Engineer: How does the starting design, a 65-residue minibinder, sit on guanylate kinase from Candidatus Saccharibacteria?

Target: MGRIVTLSGPRGIGKTTVIEKLRDDHGIMPIVPFATRPPRSGERDGIDYHFVSKSEFGELAASTPMFDVLETPSGIYGTPLKVLEQALDEGDDRTFNVATHTALQLREQLRARGAGFVRTTLLLPAAWSDIAIQMRQHGVPEDEIAARLAVEPTDLSLMPQFDQVVINRIGQLDRTVTDIVEYLGR

Starting binder: SREEEIRRIERRFKRLMRLAGELIDYAVENFKNLPPEEQEKIIEALHDILIFLVEAYNEFKRRNR

Modelled complex:
């Protein structure tokens, strides 16, 4: 049986970069959710998200149970529950980029399959300002940075419920990835 | 026993981290009417405290696994 390693954290913490490193260096493939927004710079259909129309998403959600439908100003996101169950059945570990409360909900919903099939990881910046610094370095406009920092809190009070909390320091991606892999016992 | 003491200390770390996170969440949502620099300074200070607690907790777990 495979495991799902959830990755949660503030917007701009670098979850996608961590997921790519886990994939490239350790063969841990991501679960690909659905999104109704257009791809951002560098995002690829079928790799980062299945980018679909709102109409296509509506048909999907009407035809099969969804795990985590989230409506945001930028679009609708979600993952069919069967995709998550198939990932567990296939025997390989997978990463899953999800919100803080969603990670805990997934672990609870899949508890009947056995302890340890969902491993929840929360990424935190070393300093609150690091998120803005990283976004500027990636060319994010200042008004978009402000909008992302003003959006939904990470629900940090939920942090003690996570299996692992990792501080993702600027310039220390390899350490962050190593900490996650060591926690998995790989 | 040593295991009971380790669990007790772990629960204390978790309680402190939960409270620090709750204070950050509260400050983000409820101090929006402060000048942005003042709100950010408060959040940065609370976040620094949270990170110190997280680092201490992770070290504690590493030494007692």
């Amino acid at each position: 049986m495979g495991r799902i390693v959830t990755l949660s954290g503030p917007r701009g913490i670098g979850k996608t970069t961590v997921i790519e490193k886990l994939r490239d260096d350790h063969g841990i493939m991501p679960i690909v959710p659905f999104a109704t927004r257009p791809p951002r710079s560098g995002e690829r259909d079928g790799i980062d998200y299945h980018f679909v129309s709102k109409s296509e998403f509506g048909e999907l959600a009407a035809s099969t149970p969804m795990f985590d439908v989230l409506e945001t100003p930028s679009g609708i996101y979600g993952t069919p529950l069967k995709v998550l169950e198939q990932a567990l059945d296939e025997g390989d570990d997978r990463t899953f980029n999800v919100a803080t409360h969603t990670a805990l909900q997934l672990r609870e919903q899949l508890r009947a399959r056995g302890a340890g099939f969902v491993r929840t990881t929360l990424l935190l910046p070393a300093a609150w300002s690091d998120i803005a610094i990283q976004m500027r370095q990636h060319g994010v406009p200042e008004d978009e940075i402000a909008a992302r920092l003003a959006v939904e809190p990470t629900d940090l009070s939920l942090m003690p419920q996570f299996d692992q909390v990792v501080i993702n320091r600027i310039g220390q991606l390899d350490r962050t990835v190593t900490d996650i892999v060591e926690y998995l016992g790989r | 026993s040593r295991e009971e003491e380790i669990r007790r200390i772990e629960r204390r770390f978790k309680r402190l981290m939960r409270l620090a996170g709750e204070l950050i969440d509260y400050a983000v949502e409820n101090f929006k009417n402060l000048p942005p620099e003042e709100q950010e300074k408060i959040i940065e200070a609370l976040h620094d405290i949270l990170i110190f607690l997280v680092e201490a907790y992770n070290e504690f777990k590493r030494r007692n696994r």

Analyst: The structures and binding effects here are all model predictions, not experimental findings. Residues numbered above 100 are the target's; the rest are the binder's.

On the binder's first helix, Lys14 and Arg18 touch Pro160, Met17 meets Met159, and Ile24 and Asp25 contact Leu156. On the second, Ile43, Glu44 and His47 lie against Trp128, while Leu50, Ile51 and Val54 cover a hydrophobic patch of Leu124, Met159, Val165 and Ile167. Glu55 forms a salt bridge with Arg169.

Engineer: With that as the baseline, does Glu22Asp improve recognition of the target?

Analyst: No; predicted recognition is unaffected. The shorter acid loses its contact with Ser157, which appears dispensable.

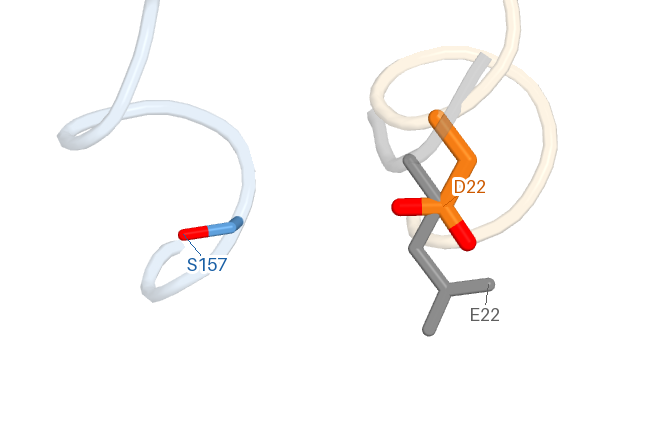
Glu22Asp near Ser157, with the old side chain gray, the new one orange and target residues blue. Each close-up shows one of several predicted models, with close polar atoms joined by dashes; only those that persist from model to model count as bonds in the text.

Engineer: Is the effect of Arg18Ile + Leu50Asp + Asn58Asp on affinity positive, negative or null?

Analyst: Strongly negative in the prediction, with no reliable binding arrangement. In the baseline, Arg18 touches Ser157 and Pro160, Leu50 meets Met159, and Asn58 hydrogen-bonds to the Val165 backbone. Putting a charge against Met159 is a plausible cause, though the substitutions cannot be separated.

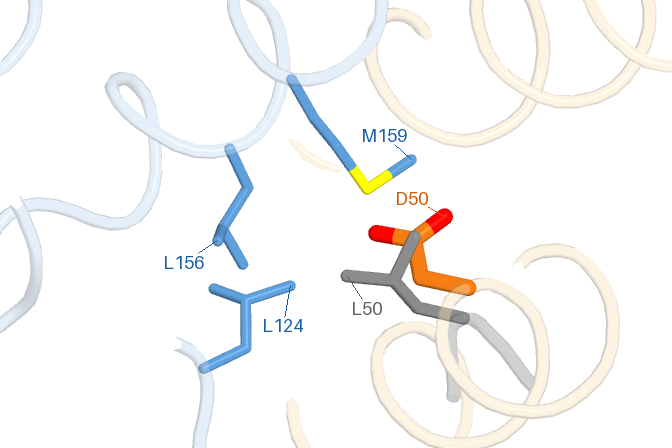
Leu50Asp with Leu124, Leu156 and Met159.

Engineer: Does Asp25Glu + Ile43Val + His47Tyr undermine what the baseline does well?

Analyst: No, it builds on it, with better predicted binding. Glu25 no longer crowds the like-charged Asp155 in this model, and adds hydrogen bonds to Ser157. Val43 stays against Trp128. Tyr47 keeps histidine's hydrogen bond to the Pro125 backbone, and its larger ring also reaches Leu156. Any of these could contribute, and all enter the baseline.

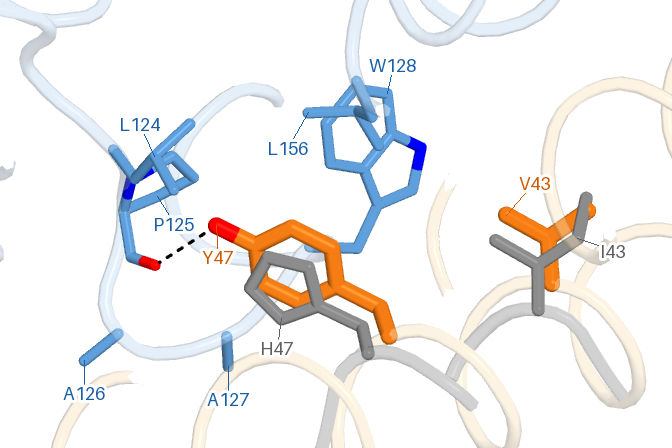
His47Tyr + Ile43Val with Pro125, Ala127, Trp128 and Leu156.

Engineer: Does Arg18Phe + Gly21Ala + Val28Ala favour binding or disfavour it?

Analyst: Neither, the model suggests. Phe18 sits more closely against Ser157 and Pro160, and Ala21 against Leu156. However, Ala28 withdraws from Ala150 and Pro153, and Glu25 loses its hydrogen bonds, so gains and losses may cancel.

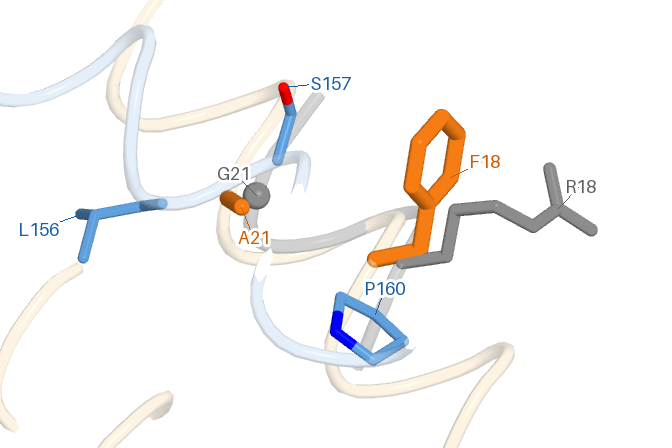
Arg18Phe + Gly21Ala with Leu156, Ser157 and Pro160.

Engineer: Does Gly21Pro + Glu55Arg improve recognition?

Analyst: No, predicted recognition worsens sharply, and the mutant has no dependable placement. Proline could distort the first helix beside Leu156, while arginine replaces the salt-bridge partner of Arg169 with a like charge. Either might be responsible.

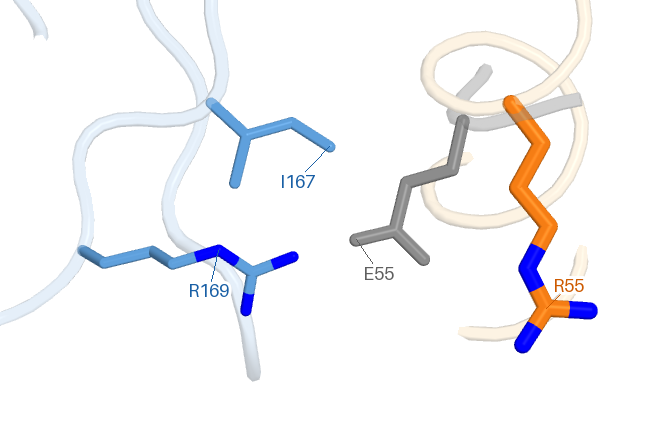
Glu55Arg laid onto the baseline's pose, with Ile167 and Arg169.

Engineer: What is the effect of Ile24Val + Val28Ala on affinity?

Analyst: Null, as computed. Val24 keeps Leu156 but loses Pro153, and Ala28 gives up Ala150 and Pro153. This edge seems to tolerate smaller hydrophobic side chains.

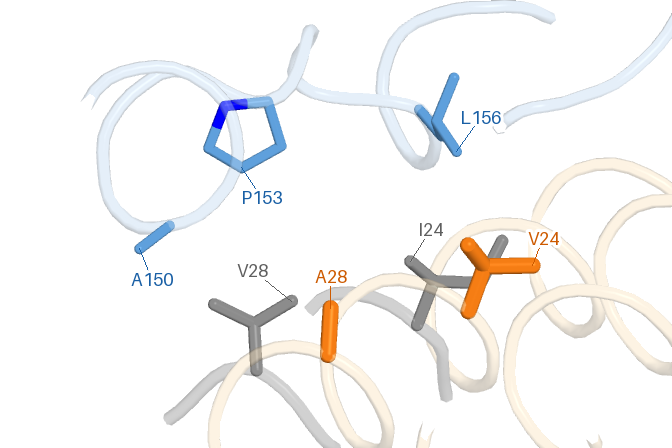
Ile24Val + Val28Ala with Ala150, Pro153 and Leu156.

Engineer: Does Arg12Glu undermine the baseline?

Analyst: No, it is predicted to keep pace. Neither side chain has a lasting target contact, which probably explains why reversing the charge matters little.

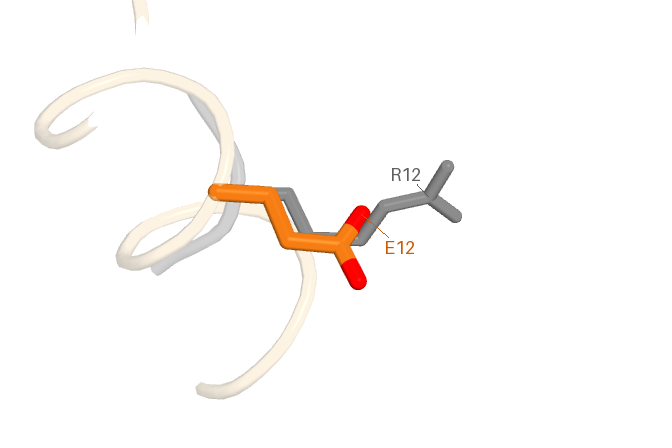
Arg12Glu, with no target residue close enough to draw.

Engineer: Does Met17Leu + Glu25Arg favour binding or disfavour it?

Analyst: Neither, by the prediction. Leu17 preserves the hydrophobic contact with Met159. Arg25 gives up glutamate's hydrogen bonds to Leu156 and Ser157 and lies along Pro153 and Thr154, so those bonds do not look essential.

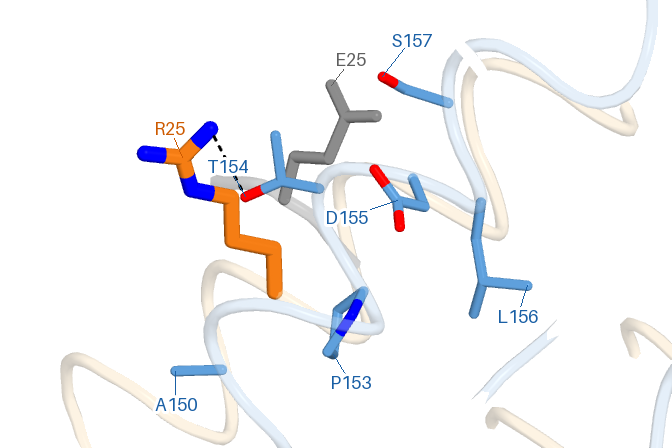
Glu25Arg with the target stretch from Pro153 to Ser157.

Engineer: Is recognition improved by Glu25Asp + Glu44His?

Analyst: No, modelled recognition worsens. Asp25 trades the Leu156 and Ser157 contacts for a hydrogen bond to Thr154, His44 stays against Trp128, and Glu55 slips off Ile167. The shorter reach at position 25 may hurt, but histidine cannot be ruled out.

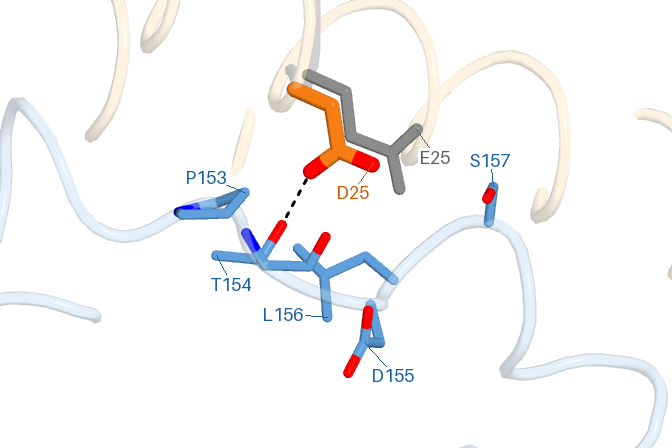
Glu25Asp with Thr154, Asp155, Leu156 and Ser157.

Engineer: Is the effect of Glu40Leu positive, negative or null?

Analyst: Positive for predicted affinity. On the second helix, glutamate only grazes Leu149, whereas leucine nestles against Ala146, Leu149 and Ala150. That nonpolar face of a target helix likely suits leucine better than a charge. Pro36 also gains Ala146 and Ala147, and Val28 gains Val151, although Val43 leaves Trp128. Leu40 joins the baseline.

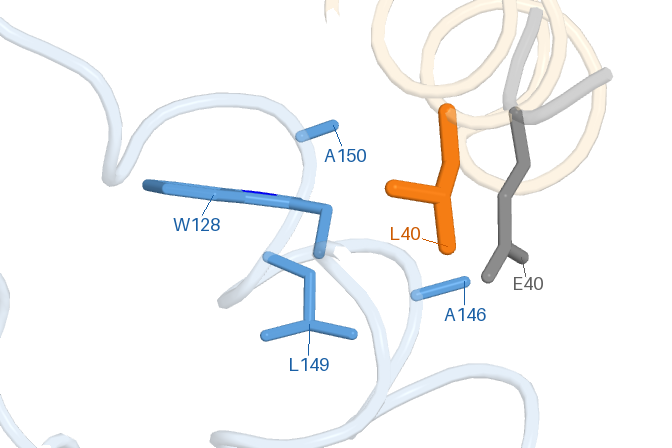
Glu40Leu with Trp128, Ala146, Leu149 and Ala150.

Engineer: Does Met17Ile + Gln39Leu undermine that baseline?

Analyst: No, predicted binding keeps pace. Ile17 holds Met159 and adds Pro160, while Leu39 meets Ala150 as glutamine does. Val43 regains Trp128 but Val54 loses Ile167, so the packing seems mostly redistributed.

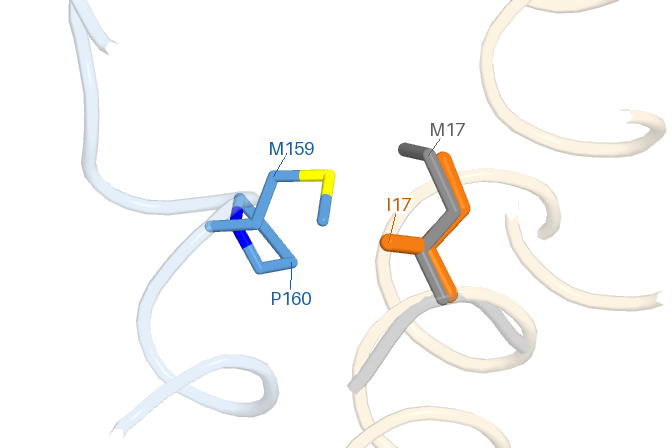
Met17Ile with Met159 and Pro160.

Engineer: Does Val28Ala alone favour binding or disfavour it?

Analyst: Neither, in the model. Alanine still reaches Val151 and Pro153, and Lys32 now touches Val151. Valine's extra bulk appears unnecessary.

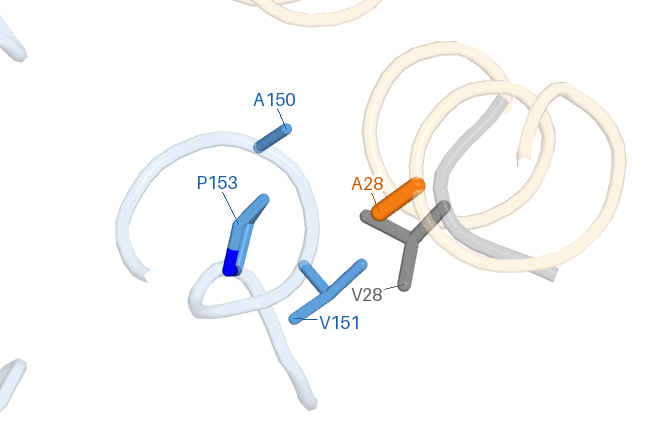
Val28Ala with Ala150, Val151 and Pro153.

Engineer: Does Glu37Lys improve recognition?

Analyst: No; computed recognition is unaffected. Glutamate only brushes Ala146, while lysine forms a salt bridge with Asp143. An ion pair at the rim may gain little over contact with water.

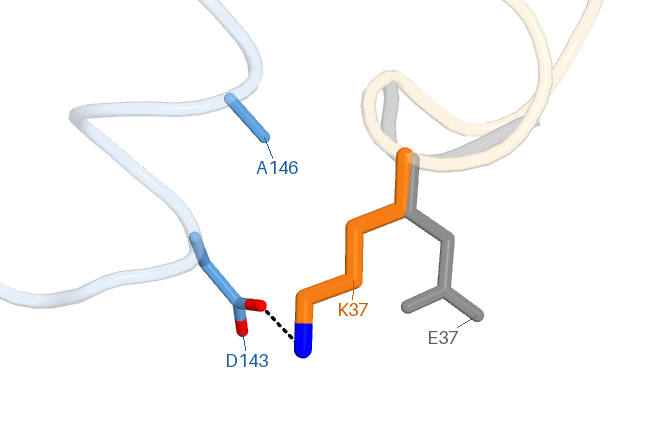
Glu37Lys with Asp143 and Ala146.

Engineer: How does Leu53Ile + Asn58Val affect affinity?

Analyst: The predicted effect is positive. Position 53 has no consistent target contact either way, and Val58 loses asparagine's backbone hydrogen bond, scarcely reaching Val165. Those contacts do not explain the gain. Elsewhere, Val43 picks up Trp128 and Ala150, and Ile51 adds Ala126, so the helix may seat better. Both substitutions enter the baseline.

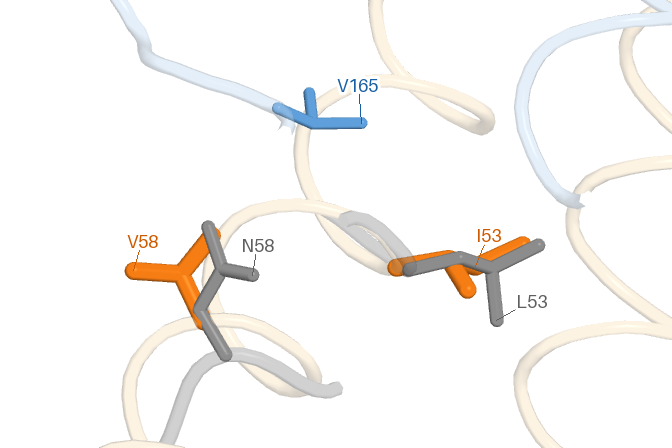
Asn58Val + Leu53Ile with Val165.

Engineer: Does Glu22Trp + Glu25Asp undermine what the baseline does well?

Analyst: Yes, predicted binding weakens. Trp22, like glutamate, hardly meets Ser157. Asp25 keeps the hydrogen bonds to the Asp155–Ser157 stretch, so their loss cannot be the cause. Val43 loses Ala150 and Leu50 loses Leu156, perhaps because the shorter acid shifts the binder, though tryptophan may share responsibility.

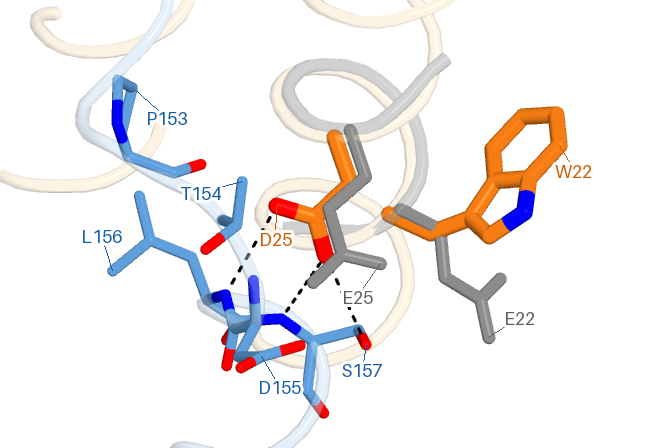
Glu25Asp + Glu22Trp with Thr154, Asp155, Leu156 and Ser157.

Engineer: Does Lys14Phe + Ile51Phe favour binding or disfavour it?

Analyst: It strongly disfavours it in the prediction, leaving no trustworthy docking. In the baseline, Lys14 rests on Pro160, and Ile51 fits among Leu124, Ala126 and Ile167. A rigid ring may overfill that space, but Phe14 could also contribute.

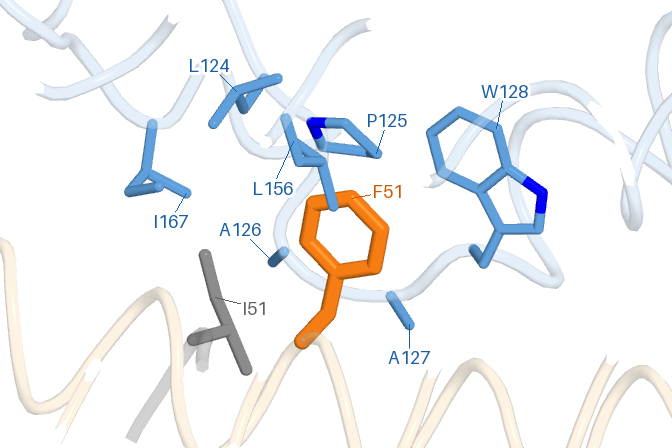
Ile51Phe with Leu124, Ala126, Trp128 and Ile167.

Engineer: Does Ile51Met improve recognition?

Analyst: No; predicted recognition is unaffected. Methionine keeps Leu124, Ala126 and Ile167, presumably because its flexible, nonpolar chain adapts to the same space.

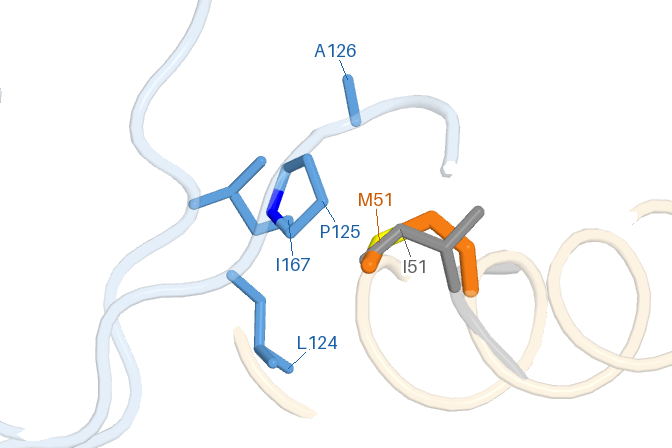
Ile51Met with Leu124, Pro125, Ala126 and Ile167.

Engineer: Is the effect of Glu22Asn positive, negative or null?

Analyst: Null, as modelled. Asparagine turns a glancing contact with Ser157 into a hydrogen bond, which may simply replace one with water.

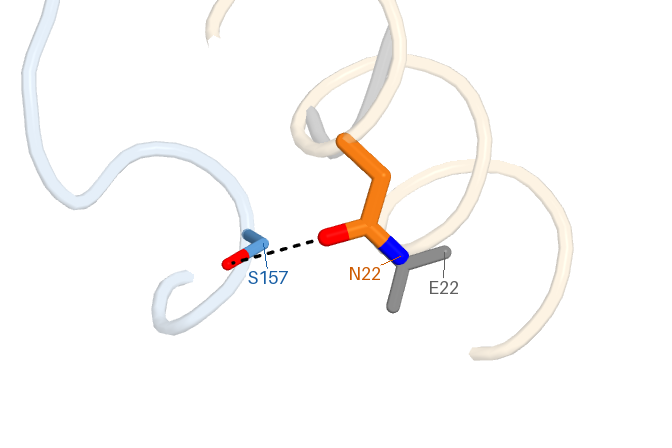
Glu22Asn with Ser157.

Engineer: Which design comes out best overall?

Analyst: The one carrying Asp25Glu + Glu40Leu + Ile43Val + His47Tyr + Leu53Ile + Asn58Val. It is predicted to bind far better than the start, with a confidently modelled interface.

Final binder: SREEEIRRIERRFKRLMRLAGELIEYAVENFKNLPPEEQLKIVEALYDILIFIVEAYVEFKRRNR

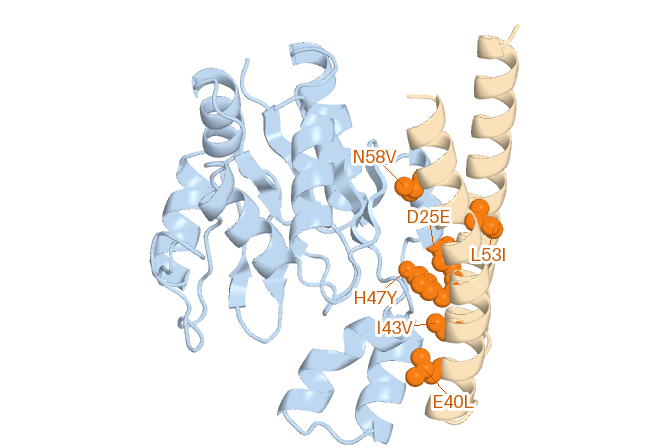
The final complex, with the target pale blue, the binder pale orange and side chains that differ from the start as orange spheres.

Engineer: What does this target want from a binder?

Analyst: The predictions favour broad nonpolar coverage. Leu40 against Ala146, Leu149 and Ala150 is the only substitution that brings a gain on its own. Val43 and Tyr47 lie against Trp128, with tyrosine also bonding to the Pro125 backbone. Leu50, Ile51 and Val54 cover the patch around Leu124, Met159 and Ile167, and methionine serves equally at 51. On the first helix, positions 17, 24 and 28 accept varied aliphatic side chains.

Among polar residues, the predictions favour keeping Glu55 opposite Arg169 and a long side chain at 25, where glutamate bonds to the Asp155–Ser157 stretch and arginine is tolerated. Ile53 and Val58 help as a pair for unclear reasons, while extra polar contacts from positions 22 and 37 add nothing evident.

They argue against aspartate at 25 or 50, proline at 21, arginine at 55 and phenylalanine at 14 or 51, although each of these appears in a poorer mutant only alongside other substitutions.